# Fitting an antibody to the helices, strands and loops of a BolA protein

A surface that mixes hydrophobic patches with charges and polar groups poses a chemical problem: a binder must cover the former without stripping the latter of water and leaving them unpaired. Here that surface belonged to a BolA family transcriptional regulator from Halomicrobium, and the binder was an antibody Fv. All structures and effects described were computed, and none rests on a binding measurement.

Target sequence: MDTDEIERLIEAGIDGADATVTISHGTAEDDHYAARVVAPAFEGESLVDRHQRVYDALDGHMTTDIHAIEIETYTPGEAD

Starting Fv: VH: DVQLQESGPGLVKPSQSLSLTCTVTGYSITGRNLWNWIRQFPGNELEWMGYIAYDGEINYNPSLKSRISITRDTSKNQFFLQLNPVTTEDTATYYCARLSLIGLYLDYWGQGTLVTVSA VL: DIKMTQSPSLMSASPGEKVTMTCSASSSVSYLYWYQQKPRSSPKPWIYLASNLVSGVPARFSGSGSGTSYSLTISSMEAEDAATYYCQQGNLYSSTFGAGTKLEIK

Folding the sequences together gives this model.
Amino acid sequence: MDTDEIERLIEAGIDGADATVTISHGTAEDDHYAARVVAPAFEGESLVDRHQRVYDALDGHMTTDIHAIEIETYTPGEAD
Amino acid sequence: DVQLQESGPGLVKPSQSLSLTCTVTGYSITGRNLWNWIRQFPGNELEWMGYIAYDGEINYNPSLKSRISITRDTSKNQFFLQLNPVTTEDTATYYCARLSLIGLYLDYWGQGTLVTVSA
Amino acid sequence: DIKMTQSPSLMSASPGEKVTMTCSASSSVSYLYWYQQKPRSSPKPWIYLASNLVSGVPARFSGSGSGTSYSLTISSMEAEDAATYYCQQGNLYSSTFGAGTKLEIK
């Protein structure tokens, strides 16, 4: 799956999000990614809520198109 | 190399408090993951008890919510379980484990410590 | 509360046999995992997100399923595969394990 498409899915599913997605090294398979997501919407949200939001934005693509994704979530203030 | 190790008393009397420590080496508990307690009963059934996250957020199994406390000491890279009061039904092997935020699975487990609750 | 039912609770297989065990959920689950546990050892992550092998897991293992019905398959049994296998469902708010399938070598 194209990293730009994954970025688009995350940014569409999380208001104001800025997602950076790369291919994760260390596997022979193409479907391993890393995502860094910065969103004002994460302010006041627990780690659980933020991580779940990203997984919800990728709904339908986990298991078939995305085999592994490393997710980091930040508010804009945390991203400094 | 991430390692988790449980420690604490192996014998606790009913109506008292069970207290355990998980010591983590090779990774900071403030880094990026969820730090869990899981127990395994004598019949081999596993029960997720709860976690403390890298940012200090806590989540408990609702069945334990009135009796459980999970805390941490980031300067010692340790997190703790307290279960109070206990009954003989709380006899189990207690594990601490890290939930990886990459695949949402428990990737590193301690070796476990048996806690017997007996008069 | 999602109940996870594993079947069978106990099974045996000879070397080379195909092994399939199942995990059923009382309602649809999104995240399904498998753990292997040998005697006197802690559980080890084995399969994540229903079908992905954890690094180091032999290729003879596979996972499949969706919704309420999942399975773990060993294409050809080896003696080292004798263990108890647990399925787990969870999101970041709750987690439930099955009761396990004990797999013995004949």
């Amino acid at each position: 799956m194209d990293t730009d498409e994954i970025e688009r899915l995350i940014e569409a599913g999380i208001d104001g999000a800025d997602a950076t997605v790369t291919i994760s090294h260390g596997t022979a398979e193409d479907d391993h990614y890393a995502a860094r997501v910065v969103a004002p919407a994460f302010e006041g949200e627990s780690l659980v809520d933020r991580h779940q939001r990203v997984y919800d934005a990728l709904d339908g693509h986990m298991t078939t198109d995305i085999h592994a994704i490393e997710i980091e979530t930040y508010t804009p203030g945390e991203a400094d | 190399d991430v390692q988790l190790q449980e420690s604490g008393p192996g014998l606790v009397k009913p109506s008292q408090s069970l207290s355990l420590t998980c010591t983590v080496t090779g990774y900071s508990i403030t880094g990026r993951n969820l730090w869990n307690w899981i127990r395994q009963f004598p019949g081999n059934e596993l029960e997720w008890m709860g976690y403390i996250a890298y940012d200090g957020e806590i989540n408990y199994n609702p069945s334990l919510k009135s009796r459980i406390s999970i805390t941490r000491d980031t300067s010692k890279n340790q997190f703790f379980l307290q279960l109070n009061p206990v009954t003989t039904e709380d006899t189990a092997t207690y594990y601490c484990a890290r939930l990886s935020l990459i695949g949402l699975y428990l990737d590193y487990w301690g070796q476990g410590t048996l806690v017997t609750v007996s008069a | 509360d999602i109940k996870m039912t594993q079947s069978p609770s106990l099974m045996s297989a000879s070397p080379g046999e195909k092994v399939t065990m199942t995990c059923s959920a009382s309602s649809s689950v999104s995240y399904l995992y498998w753990y292997q546990q040998k005697p006197r050892s802690s559980p080890k992550p084995w399969i994540y997100l229903a079908s992905n092998l954890v690094s180091g897991v032999p290729a003879r293992f596979s996972g499949s399923g969706s919704g309420t019905s999942y399975s773990l398959t060993i294409s050809s049994m080896e003696a080292e595969d004798a263990a108890t296998y647990y399925c787990q469902q969870g999101n970041l708010y709750s987690s439930t394990f099955g009761a396990g399938t004990k797999l013995e070598i004949k």

Binder residues are marked HC (heavy chain) or LC (light chain), and unmarked residues belong to the target. Numbering is sequential along each chain.

At the outset, HC Y51, HC Y54 and HC E57 met the target's S46–V48 stretch. The third heavy-chain loop lay against H51, Y55 and E70, while LC L92 and LC Y93 reached V48, D49, H51 and Q52. Each candidate was built from, and compared with, the best design so far, called the reference.

## HC Y51V

HC Y51V was computed to be unfavorable. The tyrosine had packed against V48, and the candidate could not be placed reliably on the target. Valine was perhaps too short to fill the ring's space.

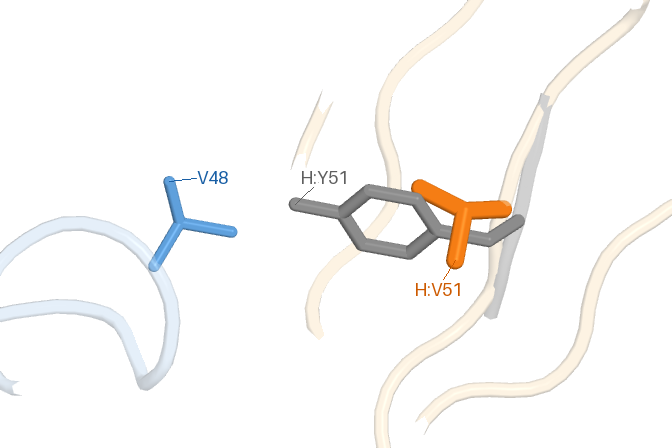
HC Y51V overlaid on the reference pose near V48, with the old side chain gray, the new one orange and target residues blue. Here and below, any dashes link polar atoms that lie close in one sampled model; the discussion ignores those that don't recur across predictions.

## HC R32I/LC L49A

HC R32I/LC L49A performed on a par with the reference in silico. The isoleucine lost the arginine's packing on E72, the alanine only grazed the M62–T63 loop, as leucine had, and LC L92 gained contact with Y55. Neither original side chain seemed essential.

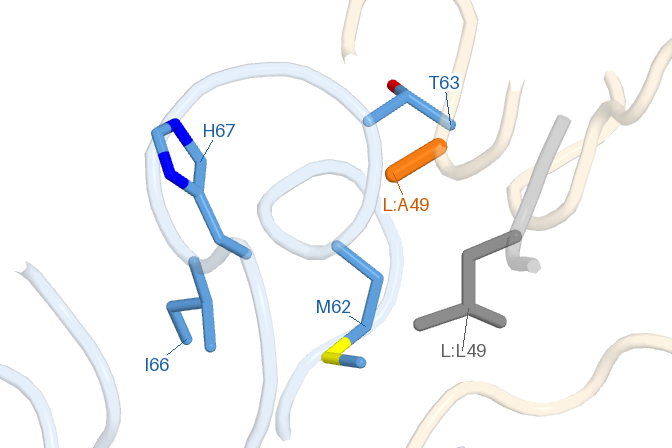
LC L49A beside M62, T63, I66 and H67.

## HC D55I/LC Y48S/LC N91L

The computed effect of HC D55I/LC Y48S/LC N91L was neutral. HC I55 packed on L47 and LC L91 on Y55, and HC R32 formed a salt bridge with E70. However, LC S48 made no lasting contact and HC L101 lost its packing on H51, so gains and losses may have cancelled.

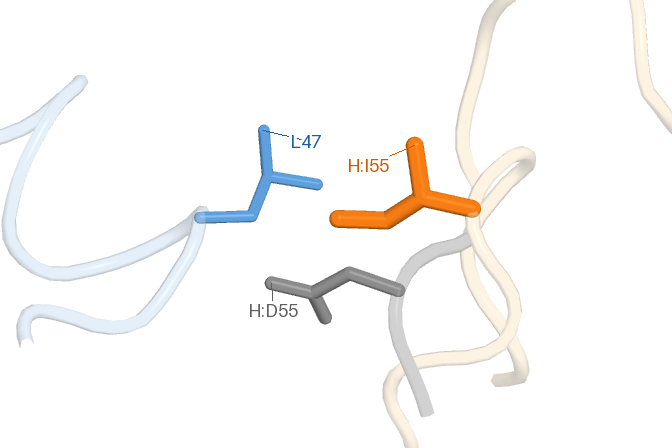
HC D55I next to L47.

## LC Y48F

LC Y48F underperformed in silico. This framework tyrosine had only brushed H32, H67 and A68, yet removing its hydroxyl left the binding pose uncertain. Such faint contacts do not explain the result, especially as serine had been tolerated here in combination.

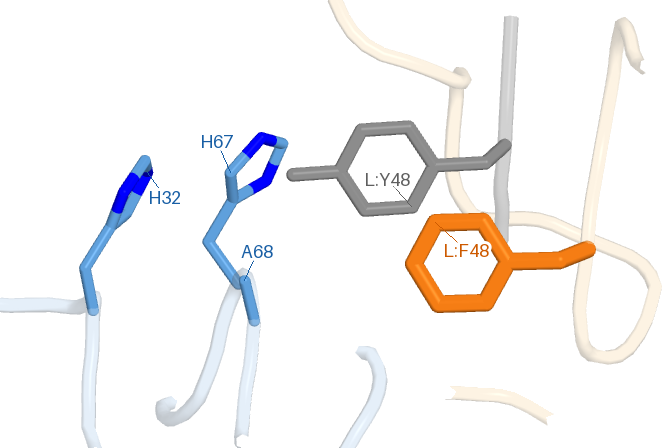
LC Y48F with H32, H67 and A68.

## HC L104Y/LC S51I

HC L104Y/LC S51I made little difference in silico. The tyrosine kept leucine's packing on Y55 and replaced packing on H51 with a hydrogen bond. The isoleucine settled against T63 and T64, while HC R32 lost contact with E72. Both larger side chains fitted, without net benefit.

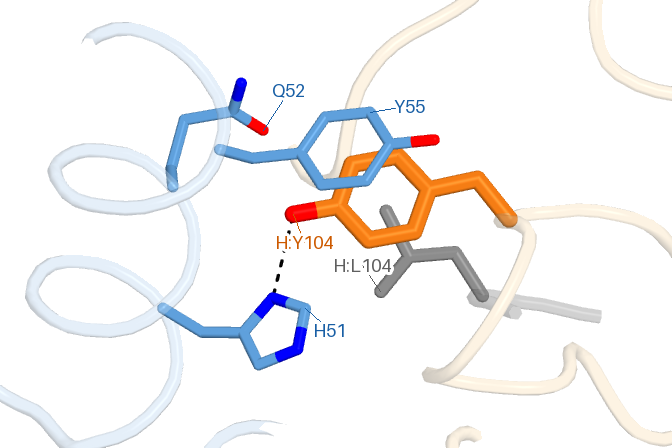
HC L104Y among H51, Q52 and Y55.

## HC L101P/LC L92Y/LC Y93K

HC L101P/LC L92Y/LC Y93K was computed to be unfavorable, and no dependable pose emerged. HC L101 had packed on H51 and hydrogen-bonded to it through its backbone, LC L92 had covered V48 and H51, and LC Y93 had hydrogen-bonded to D49. Proline lacks a backbone NH and restricts loop shape, but any of these mutations could have been responsible.

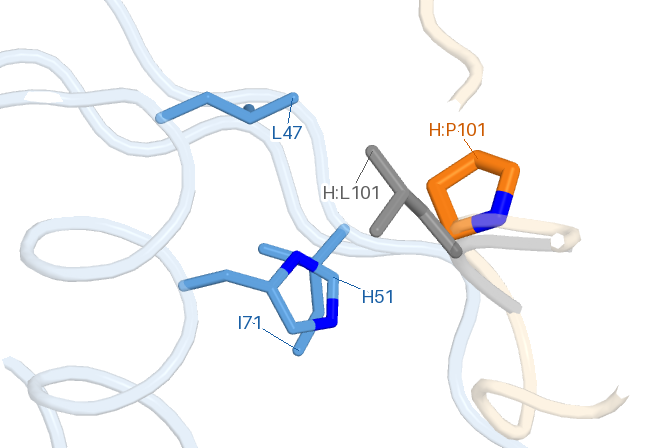
HC L101P overlaid on the reference pose near L47, H51 and I71.

## HC D55L/LC Y31Q/LC N52H

The reference outperformed HC D55L/LC Y31Q/LC N52H in silico. LC N52 had packed on H67, whereas HC D55 had only skimmed L47, and LC Y31 had skimmed Q52 and Y55. Histidine may have crowded H67, although the candidate's uncertain placement left the cause open.

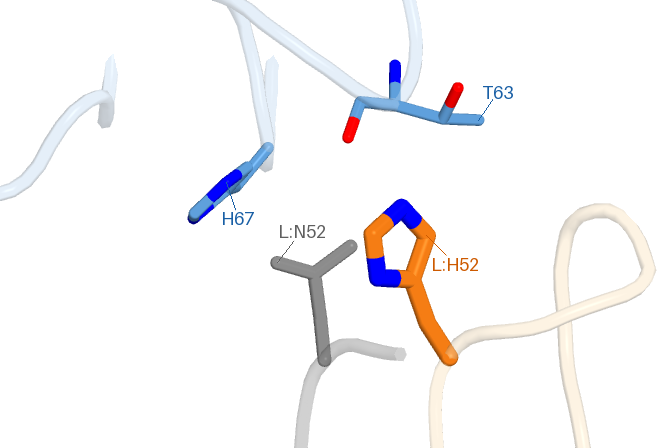
LC N52H near T63 and H67.

## HC G103Q

HC G103Q was computed to be favorable and became the reference. Glycine had scarcely reached Y55, but glutamine packed on the strand residue A68, and LC L92 gained packing on Y55. The added side chain probably filled vacant space while remaining polar enough for partial exposure to water.

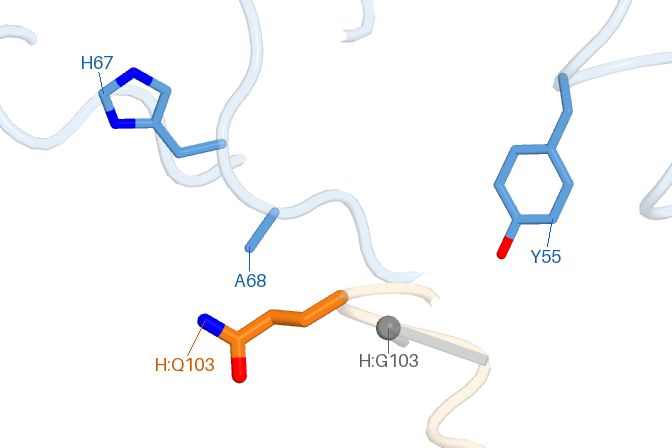
HC G103Q with Y55, H67 and A68.

## HC R32M

HC R32M was computed to be neutral. In the new reference, arginine hydrogen-bonded to the backbone of I71, whereas methionine merely brushed H51, E70 and I71. HC E57 gained a hydrogen bond to S46. Again the positive charge appeared dispensable.

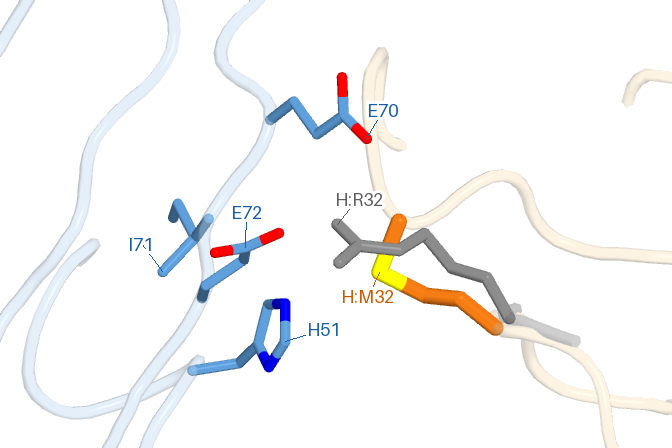
HC R32M beside H51, E70, I71 and E72.

## HC Y51F/LC L49F

HC Y51F/LC L49F roughly matched the reference in silico. HC F51 packed on V48, and LC F49 extended leucine's contact with M62 to T63 and H67. Other contacts around S46–V48 were exchanged. Set beside the earlier valine, this suggested that the ring of HC Y51 mattered more than its hydroxyl.

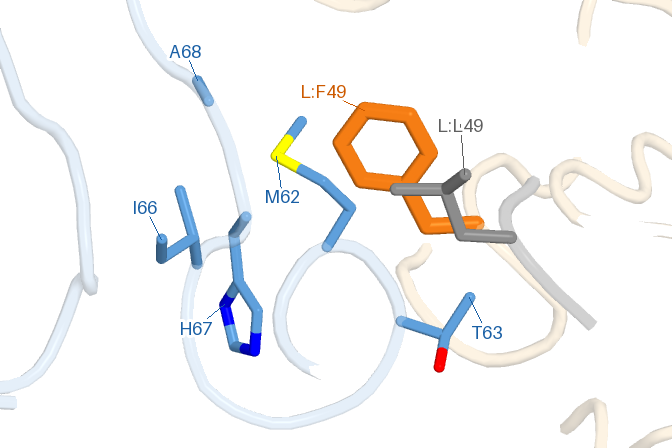
LC L49F against M62, T63, I66, H67 and A68.

## LC S51D

On its own, LC S51D was computed to be unfavorable. Serine had lain at the fringe of T63, and with aspartate the complex could not be modelled with confidence. Since isoleucine had been accommodated, charge was a likelier cause than size: a carboxylate is costly to desolvate and may be repelled by this acidic target.

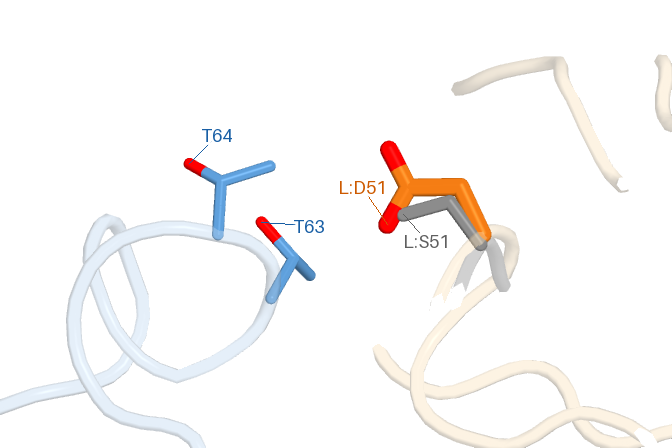
LC S51D overlaid on the reference pose near T63 and T64.

## HC G31S/HC Y54W/HC I102S

HC G31S/HC Y54W/HC I102S outperformed the reference in silico and replaced it. Tryptophan spanned L47 and H51, where tyrosine had packed only on L47. HC S102 gave up isoleucine's packing on A68 but kept the E70 contact and a backbone-to-backbone hydrogen bond with I69. HC position 31 stayed clear of the target. The broader ring was a plausible contributor, though no mutation was tested separately.

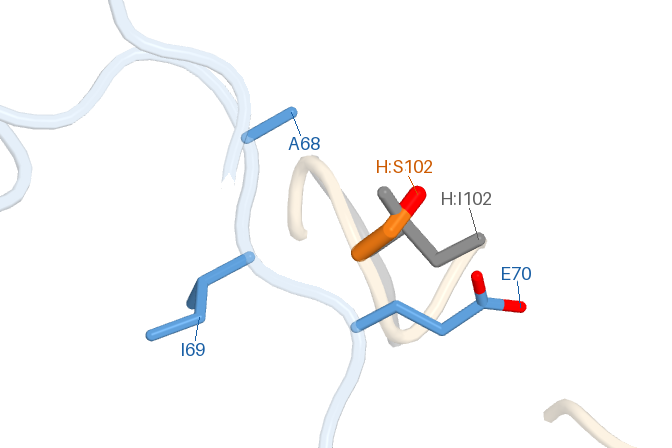
HC I102S along A68, I69 and E70.

## HC D55S

HC D55S was computed to be favorable and was carried forward. Serine kept the packing on L47 but lost aspartate's hydrogen bond to that residue's backbone, so added contacts did not explain the gain. Shedding a charge beside a hydrophobic residue may have helped. Neutral isoleucine and leucine had brought no gain here, but other mutations had accompanied both.

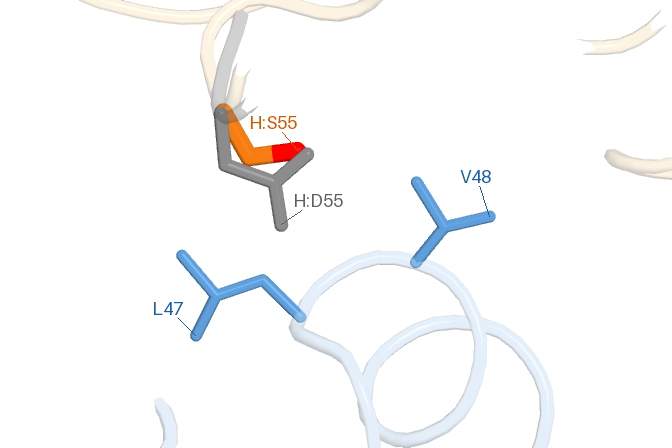
HC D55S next to L47 and V48.

## HC L34Y/LC Y31W

HC L34Y/LC Y31W underperformed by a wide margin in silico. HC L34 had sat just within reach of V48, and LC Y31 had packed on M62. No credible pose remained once both were enlarged, which suggested crowding at one or both sites.

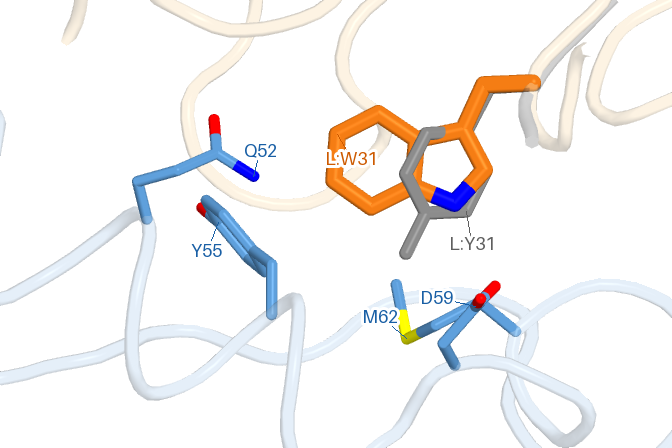
LC Y31W with Q52, Y55, D59 and M62.

## HC R32I/LC A50V

HC R32I/LC A50V outperformed the reference in silico and took its place. The isoleucine surrendered arginine's contacts with E70 and I71 and only grazed H51. Valine packed on T63, which alanine had not reached, as LC L49 withdrew from it, and LC Y48 gained a hydrogen bond to the H67 backbone. Earlier replacements of HC R32 had brought no gain, so valine was the likelier contributor, although it was never tested alone.

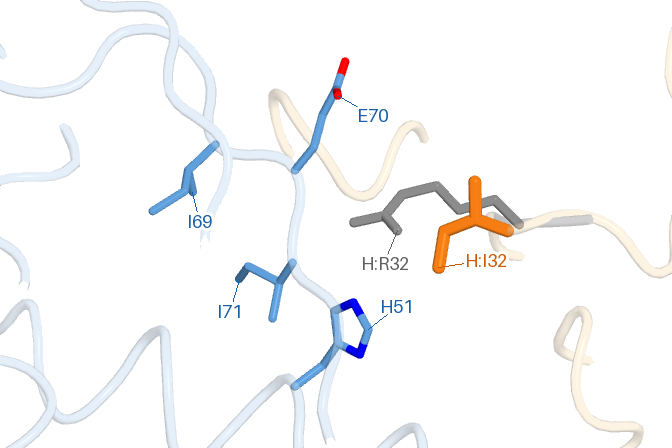
HC R32I near H51, I69, E70 and I71.

## HC E57I/LC S51Y

HC E57I/LC S51Y was computed to be strongly unfavorable, and its pose was unresolved. Despite lying near the like-charged D49, the glutamate had hydrogen-bonded to S46 and to the backbone of L47 and V48. An isoleucine side chain cannot make these bonds, which offers a likely explanation. Bulk at LC position 51, where serine had no lasting contact, may also have contributed.

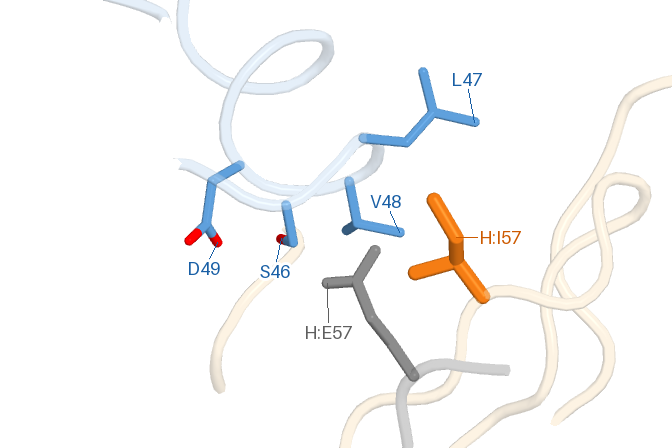
HC E57I beside S46, L47, V48 and D49.

## What the target asks of a binder

The best design carried HC G31S/R32I/Y54W/D55S/I102S/G103Q and LC A50V. It far outperformed the starting Fv in silico, and its interface was predicted with confidence.

Final Fv: VH: DVQLQESGPGLVKPSQSLSLTCTVTGYSITSINLWNWIRQFPGNELEWMGYIAWSGEINYNPSLKSRISITRDTSKNQFFLQLNPVTTEDTATYYCARLSLSQLYLDYWGQGTLVTVSA VL: DIKMTQSPSLMSASPGEKVTMTCSASSSVSYLYWYQQKPRSSPKPWIYLVSNLVSGVPARFSGSGSGTSYSLTISSMEAEDAATYYCQQGNLYSSTFGAGTKLEIK

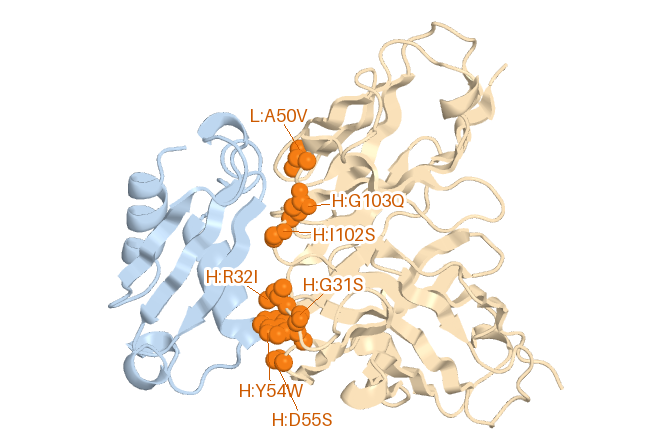
The final complex, with the target pale blue, the binder pale orange and side chains that differ from the start as orange spheres.

Along the helix, the predictions favored hydrophobic cover for L47, V48, H51 and Y55, supplied by HC W54, HC L101, HC L104 and LC L92, with an aromatic ring kept at HC position 51. They also favored polar partners at its start: HC E57 for S46 and the adjoining backbone, LC Y93 for D49, and a small, uncharged serine at HC position 55.

At the strand, the preferred design paired the backbone of HC S102 with I69 and laid the longer HC Q103 on A68. At the loop, LC Y31 and LC L49 covered M62, the compact LC V50 met T63, and LC Y48 and LC N52 hydrogen-bonded to H67.

The predictions disfavored valine at HC position 51, phenylalanine at LC position 48 and aspartate at LC position 51. Less certainly, because the mutations came in groups, they argued against losing the HC E57 carboxylate, placing proline at HC position 101, or enlarging HC L34 and LC Y31 together.